User: A lone tyrosine stands among the helices that form this site on a putative pterin-4-alpha-carbinolamine dehydratase from Pseudomonadota. The binder is an antibody Fv, numbered sequentially along each chain.

Target: MIVDGLNIENEIPLWVLEGKTIQREFVFKNFKQAFEFMTLCAGYAEEIDHHPDWSNSWNKVSVSLSTHSAGALTKLDIQLAKAMDAFASQVSPN

Starting design: VH: QITLKESGPTLVKPTQTLTLTCTFSGFSSTKYLPGASWIRQPPGKALEWLALIKNNDTIFNNPSLKSRLTVTKDTSKNQVVLTMTNMDPVDTATYYCARDLGFIPGDYWGQGTLVTVSS VL: DIQMTQSPSSLSTSVGDRVTITCRASQGISKKLAWYQQKPGKAPKLLIYEATSLQSGVASRFSGSGSGTDFTFTISSLQPEDVATYFCQQSLNNISTFGQGTKLEIK

How are its variants judged?

Advisor: Every structure and every effect on binding comes from a computational prediction, and none is measured. Each variant is built on the incumbent, the best design so far, and compared with it.

User: What does tyrosine in place of heavy-chain Asn55, in CDR-H2, do?

Advisor: Predicted binding is greatly improved. Asparagine touches the target's Leu40 and hydrogen-bonds to Gln90. Tyrosine hydrogen-bonds to Glu36 and lies against Glu36, Leu40, Gln90 and Val91, so its ring probably helps by spanning both helices. Light-chain Lys31 also gains a salt bridge to target Glu11. This becomes the incumbent.

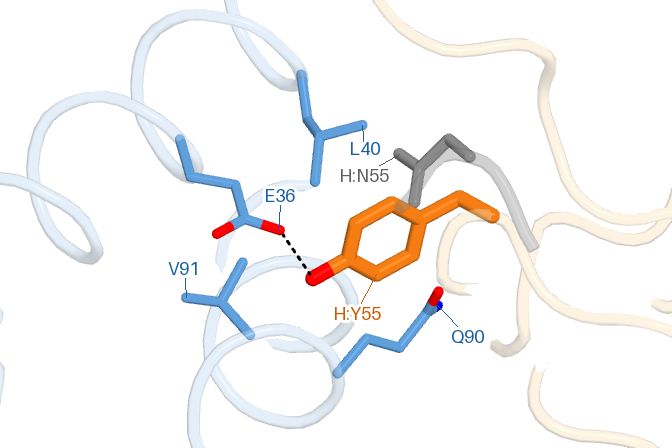
Tyrosine (orange) in place of heavy-chain Asn55 (gray), with target Glu36, Leu40, Gln90 and Val91 (blue). Here and below, any dashes link polar atoms that lie close in one sampled model; the text goes by what most predictions agree on, which may be fewer bonds.

User: And histidine in place of heavy-chain Arg99, in CDR-H3?

Advisor: It ranks far lower. Arginine forms a salt bridge with target Glu47, whereas the histidine variant cannot be placed reliably on the target. Shorter and mostly neutral, histidine probably cannot sustain that pairing.

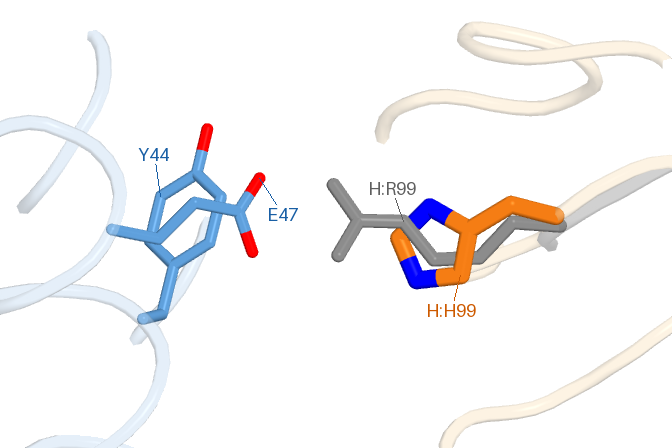
Histidine in place of heavy-chain Arg99, overlaid on the earlier pose, with target Tyr44 and Glu47.

User: What about glutamate in place of light-chain Gln55, in CDR-L2?

Advisor: That is a large predicted loss. The glutamine has no consistent contact with the target, yet the swap leaves the docking uncertain. The contacts do not explain why.

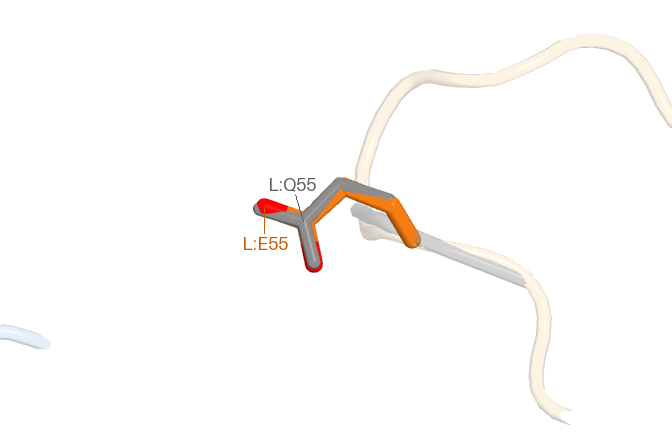
Glutamate in place of light-chain Gln55, overlaid on the earlier pose.

User: Suppose the heavy chain has serine in place of Tyr55 and methionine in place of Asp107, in CDR-H3.

Advisor: Predicted binding is sharply reduced, and no dependable complex emerges. Serine lacks the ring that reaches target Glu36, Leu40, Gln90 and Val91, while methionine removes a negative charge near target Glu47. Any relief of repulsion seems outweighed, but the two swaps cannot be judged separately.

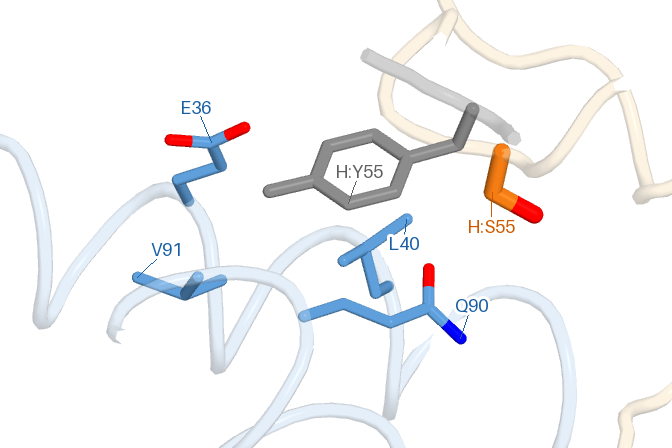
Serine in place of heavy-chain Tyr55, with target Glu36, Leu40, Gln90 and Val91.

User: How does proline in place of heavy-chain Leu101, in CDR-H3, fare?

Advisor: It ranks much lower. The backbone hydrogen bond to target Gln90 survives, but leucine's contacts with Tyr44 and Phe87 disappear, and heavy-chain Tyr32 leaves target Glu36. Those aromatic target residues appear to need a nonpolar side chain with more reach than proline.

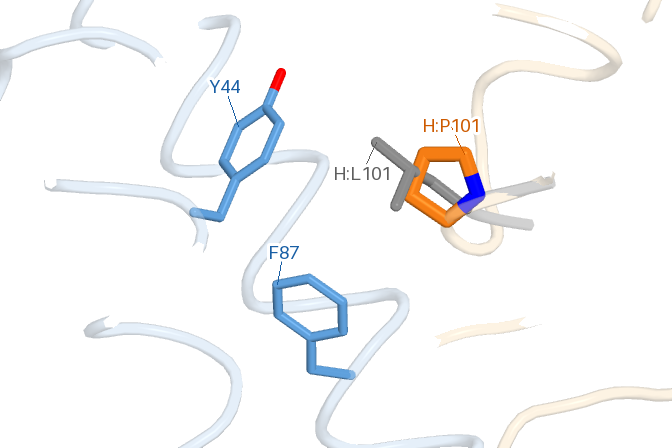
Proline in place of heavy-chain Leu101, with target Tyr44 and Phe87.

User: And lysine in place of light-chain Ser53, in CDR-L2?

Advisor: This is expected to reduce affinity greatly. Serine hydrogen-bonds to target Lys82, and with lysine there the antibody's position becomes doubtful. A long, positive side chain facing another lysine plausibly brings crowding and repulsion.

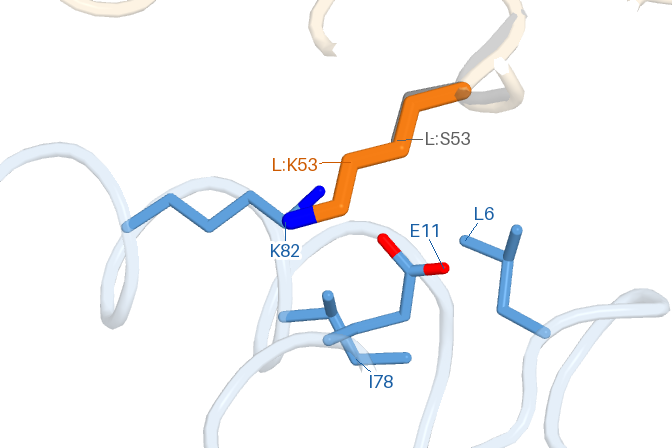
Lysine in place of light-chain Ser53, overlaid on the earlier pose, with target Leu6, Glu11, Ile78 and Lys82.

User: What happens with tryptophan in place of heavy-chain Lys54, in CDR-H2?

Advisor: A large predicted gain makes this the incumbent. Both residues rest against target Gln90, but the flat indole probably covers it better than flexible lysine. Heavy-chain Pro34 also comes to touch target Phe87, and heavy-chain Phe103 reaches target Gln79.

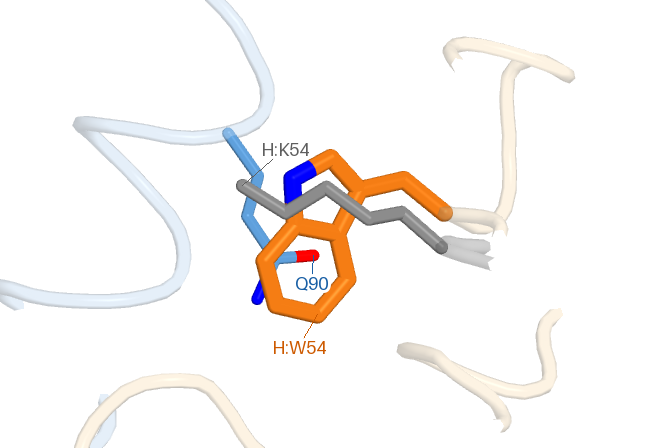
Tryptophan in place of heavy-chain Lys54, with target Gln90.

User: And threonine in place of that heavy-chain Trp54?

Advisor: Predicted binding is reduced. Threonine keeps no lasting hold on target Gln90. Heavy-chain Pro34 and Tyr55 part from target Phe87 and Val91 respectively, and heavy-chain Asn56 loses its hydrogen bond to the Gln90 backbone. A large side chain here may help seat its neighbors.

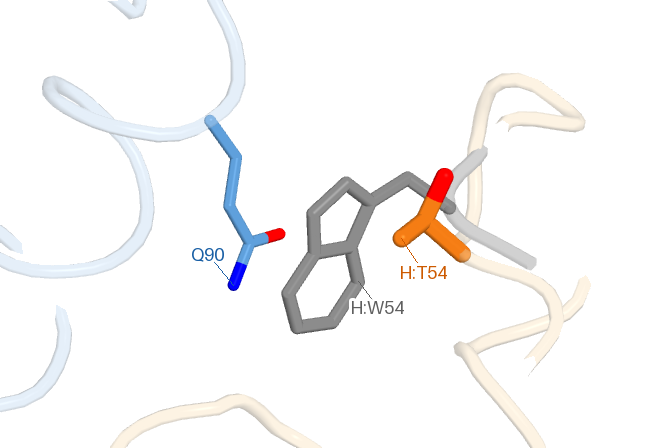
Threonine in place of heavy-chain Trp54, with target Gln90.

User: What about valine in place of heavy-chain Ser28, in CDR-H1, with glutamine in place of heavy-chain Tyr55?

Advisor: The variant ranks lower. Neither residue at position 28 engages the target, and glutamine keeps only Leu40 among tyrosine's partners. Heavy-chain Phe103 leaves target Tyr44, light-chain hydrogen bonds to target Glu11 and Lys82 vanish, and light-chain Glu50 nears the like-charged Glu11. The missing ring is the likelier cause, though it is not isolated.

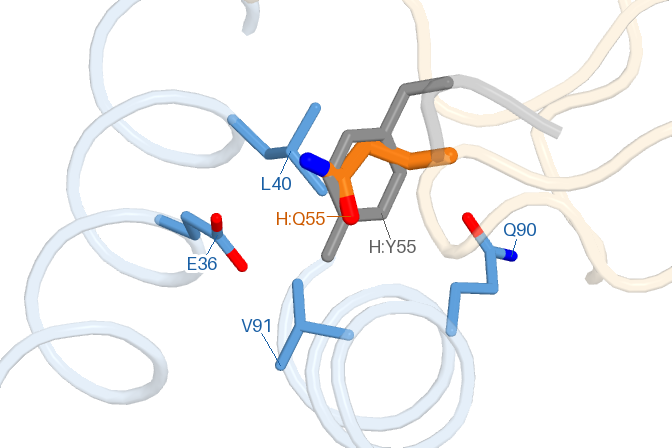
Glutamine in place of heavy-chain Tyr55, with target Glu36, Leu40, Gln90 and Val91.

User: Take tyrosine in place of both heavy-chain Phe103, in CDR-H3, and light-chain Thr52, in CDR-L2.

Advisor: Together they bring a predicted loss. Heavy-chain Tyr103 hydrogen-bonds to the backbone of target Gln79 but gives up phenylalanine's contacts with Tyr44 and Ala86. Light-chain Tyr52 keeps the hydrogen bond to target Glu11. Light-chain Ser53 loses its bond to target Lys82, and like charges approach both Lys82 and Glu11. The added hydroxyl may pull the ring from its nonpolar seat, but either swap could be responsible.

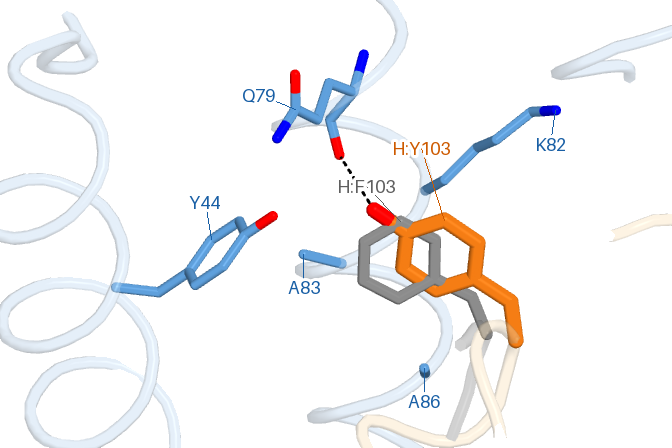
Tyrosine in place of heavy-chain Phe103, with target Tyr44, Gln79, Lys82, Ala83 and Ala86.

User: How about tyrosine in place of heavy-chain Ser28, with isoleucine in place of heavy-chain Tyr55?

Advisor: The pair is expected to reduce affinity. Tyr28 finds new contacts with target Ala42, Gly43 and Glu46. Isoleucine retains target Leu40 and Gln90 but loses Val91 and the hydrogen bond to Glu36, and heavy-chain Phe103 slips off target Tyr44 and Ala86. The added surface apparently does not make up for these losses.

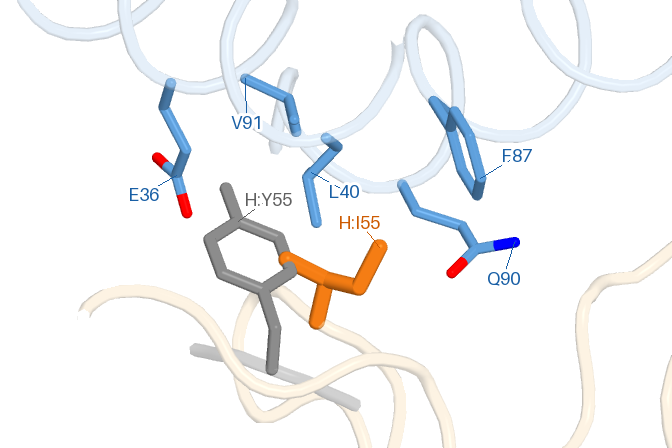
Isoleucine in place of heavy-chain Tyr55, with target Glu36, Leu40, Phe87, Gln90 and Val91.

User: What does aspartate in place of heavy-chain Tyr32, in CDR-H1, do?

Advisor: Predicted binding is greatly reduced. Tyrosine covers target Thr39 and Leu40, while aspartate only grazes Gly43. A short, charged side chain seems poorly suited to this largely nonpolar patch.

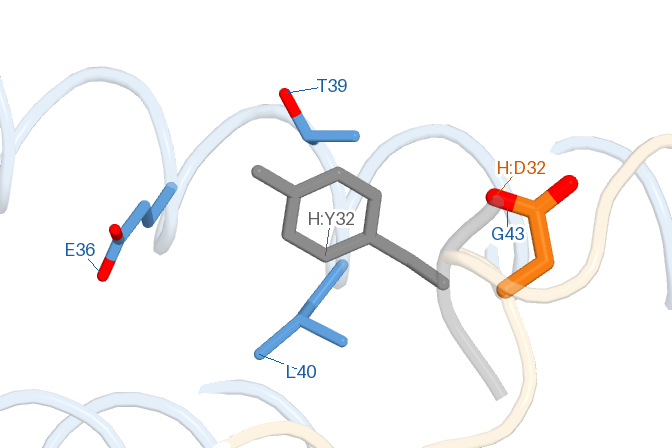
Aspartate in place of heavy-chain Tyr32, with target Glu36, Thr39, Leu40 and Gly43.

User: And isoleucine in place of heavy-chain Phe103?

Advisor: It ranks far lower. Isoleucine still meets target Lys82 and Ala86 but misses Tyr44, Gln79 and Ala83. Other contacts with Phe87, Gln90 and Lys82 go too, although light-chain Ser53 gains a hydrogen bond to target Glu11. Both side chains are hydrophobic, so the ring's shape and reach probably matter.

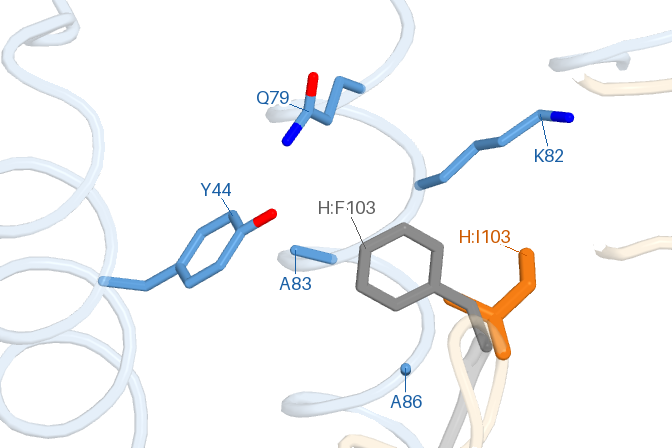
Isoleucine in place of heavy-chain Phe103, with target Tyr44, Gln79, Lys82, Ala83 and Ala86.

User: What about glutamate in place of heavy-chain Leu101?

Advisor: The predicted loss is large, and the complex has no trustworthy arrangement. Leucine nestles against target Tyr44 and Phe87, where burying a carboxylate would probably be costly.

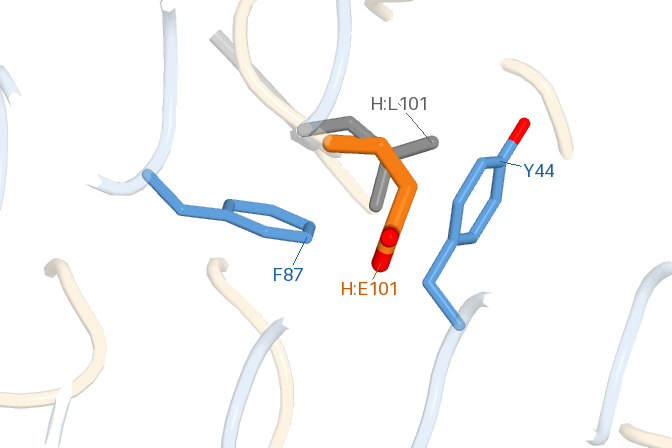
Glutamate in place of heavy-chain Leu101, overlaid on the earlier pose, with target Tyr44 and Phe87.

User: Suppose the heavy chain carries leucine in place of Tyr32 and asparagine in place of Tyr55.

Advisor: Predicted binding is reduced. Leucine preserves the contacts with target Thr39 and Leu40. Asparagine keeps Leu40 and the hydrogen bond to Glu36 but loses Gln90 and Val91. Target Glu11 also loses its bond to light-chain Thr52 and has light-chain Glu50 nearby. The Glu36 bond may be insufficient without the ring, though the leucine could contribute.

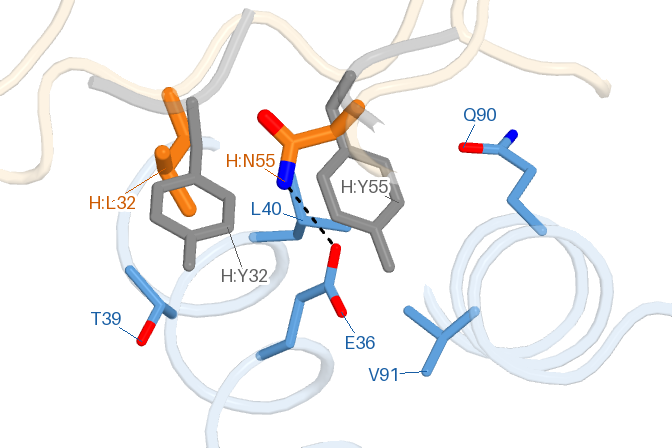
Asparagine in place of heavy-chain Tyr55 and leucine in place of heavy-chain Tyr32, with target Glu36, Thr39, Leu40, Gln90 and Val91.

User: What does glutamate in place of light-chain Gln55 do on the present incumbent?

Advisor: Predicted binding is essentially unchanged, so the incumbent stays. Neither side chain holds the target, although the backbone of light-chain Leu54 gains a hydrogen bond to target Lys75. The same swap ranks far lower without heavy-chain Trp54, so its effect may depend on the surrounding design.

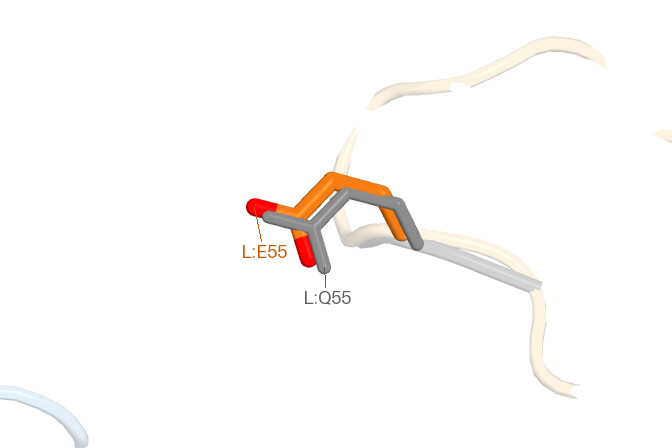
Glutamate in place of light-chain Gln55.

User: And asparagine in place of heavy-chain Gly35 with valine in place of heavy-chain Ala36, both in CDR-H1?

Advisor: This is expected to enhance affinity, and it becomes the incumbent. Neither original residue engages the target, nor does valine, but asparagine hydrogen-bonds to target Gln90. Heavy-chain Pro34, Tyr55 and Asn56 give up contacts with target Phe87, Val91 and Gln90 respectively. The new bond may outweigh those losses, but valine could also help indirectly.

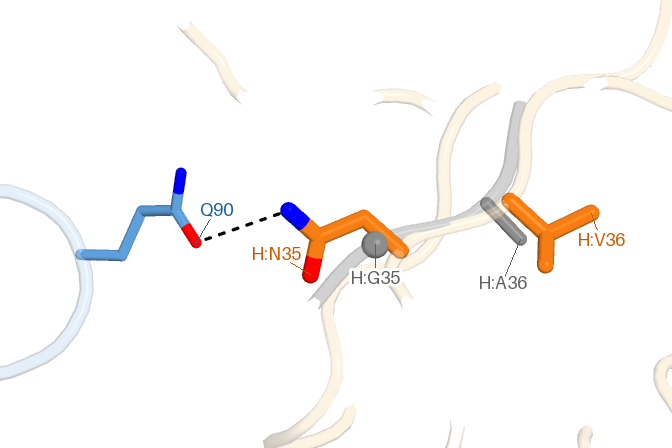
Asparagine in place of heavy-chain Gly35 and valine in place of heavy-chain Ala36, with target Gln90.

User: What about serine in place of heavy-chain Gly102 with lysine in place of heavy-chain Tyr108, both in CDR-H3?

Advisor: That variant ranks lower. Before and after, position 102 only brushes target Ala86 and Gln90, and position 108 skims Glu47. However, heavy-chain Leu101 loses its backbone hydrogen bond to target Gln90, and heavy-chain Phe103 leaves target Tyr44. One or both swaps may reshape the loop.

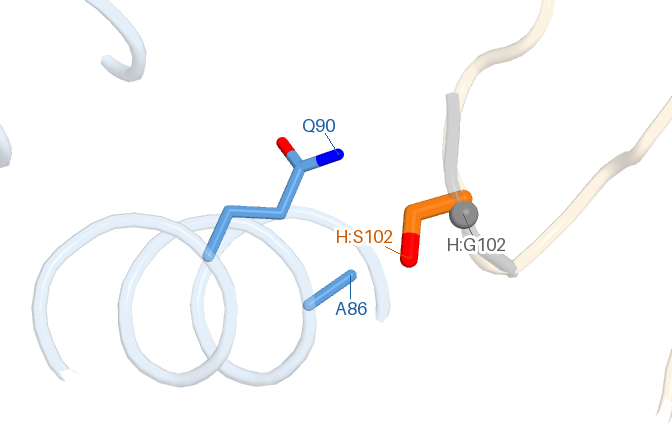
Serine in place of heavy-chain Gly102, with target Ala86 and Gln90.

User: Which design is best overall?

Advisor: The one carrying heavy-chain Asn35, Val36, Trp54 and Tyr55. It ranks far higher than the start, and its interface is predicted with confidence.

Final design: VH: QITLKESGPTLVKPTQTLTLTCTFSGFSSTKYLPNVSWIRQPPGKALEWLALIWYNDTIFNNPSLKSRLTVTKDTSKNQVVLTMTNMDPVDTATYYCARDLGFIPGDYWGQGTLVTVSS VL: DIQMTQSPSSLSTSVGDRVTITCRASQGISKKLAWYQQKPGKAPKLLIYEATSLQSGVASRFSGSGSGTDFTFTISSLQPEDVATYFCQQSLNNISTFGQGTKLEIK

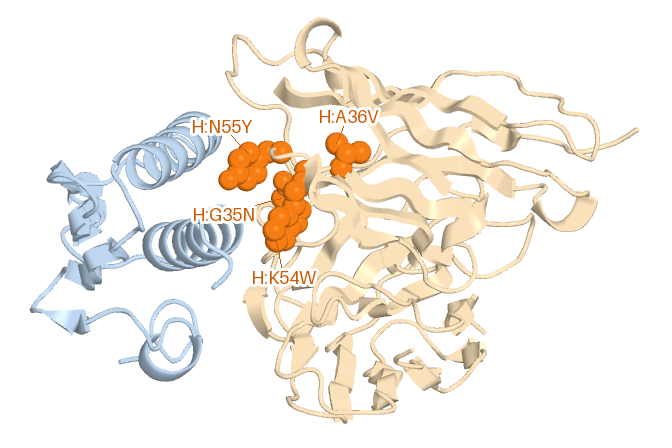
The whole final complex, with the target pale blue, the binder pale orange and side chains that differ from the start as orange spheres.

User: What does this target want from a binder?

Advisor: The predictions favor aromatic and nonpolar heavy-chain residues across the target's helices: Tyr32 on Thr39 and Leu40, Trp54 on Gln90, Tyr55 on Leu40 with a hydrogen bond to Glu36, Leu101 against Tyr44, and Phe103 spanning Tyr44, Ala83 and Ala86.

Around that core they favor matched polar partners. Heavy-chain Arg99 pairs with target Glu47, and the small light-chain Ser53 bonds to target Lys82. Heavy-chain Asn35, assessed only together with Val36, bonds to target Gln90.

They disfavor acidic side chains at heavy-chain positions 32 and 101, proline at 101, histidine at 99, and a lysine facing target Lys82. Variants that give up the rings at heavy-chain positions 54, 55 or 103 also rank lower, even when the replacement is hydrophobic.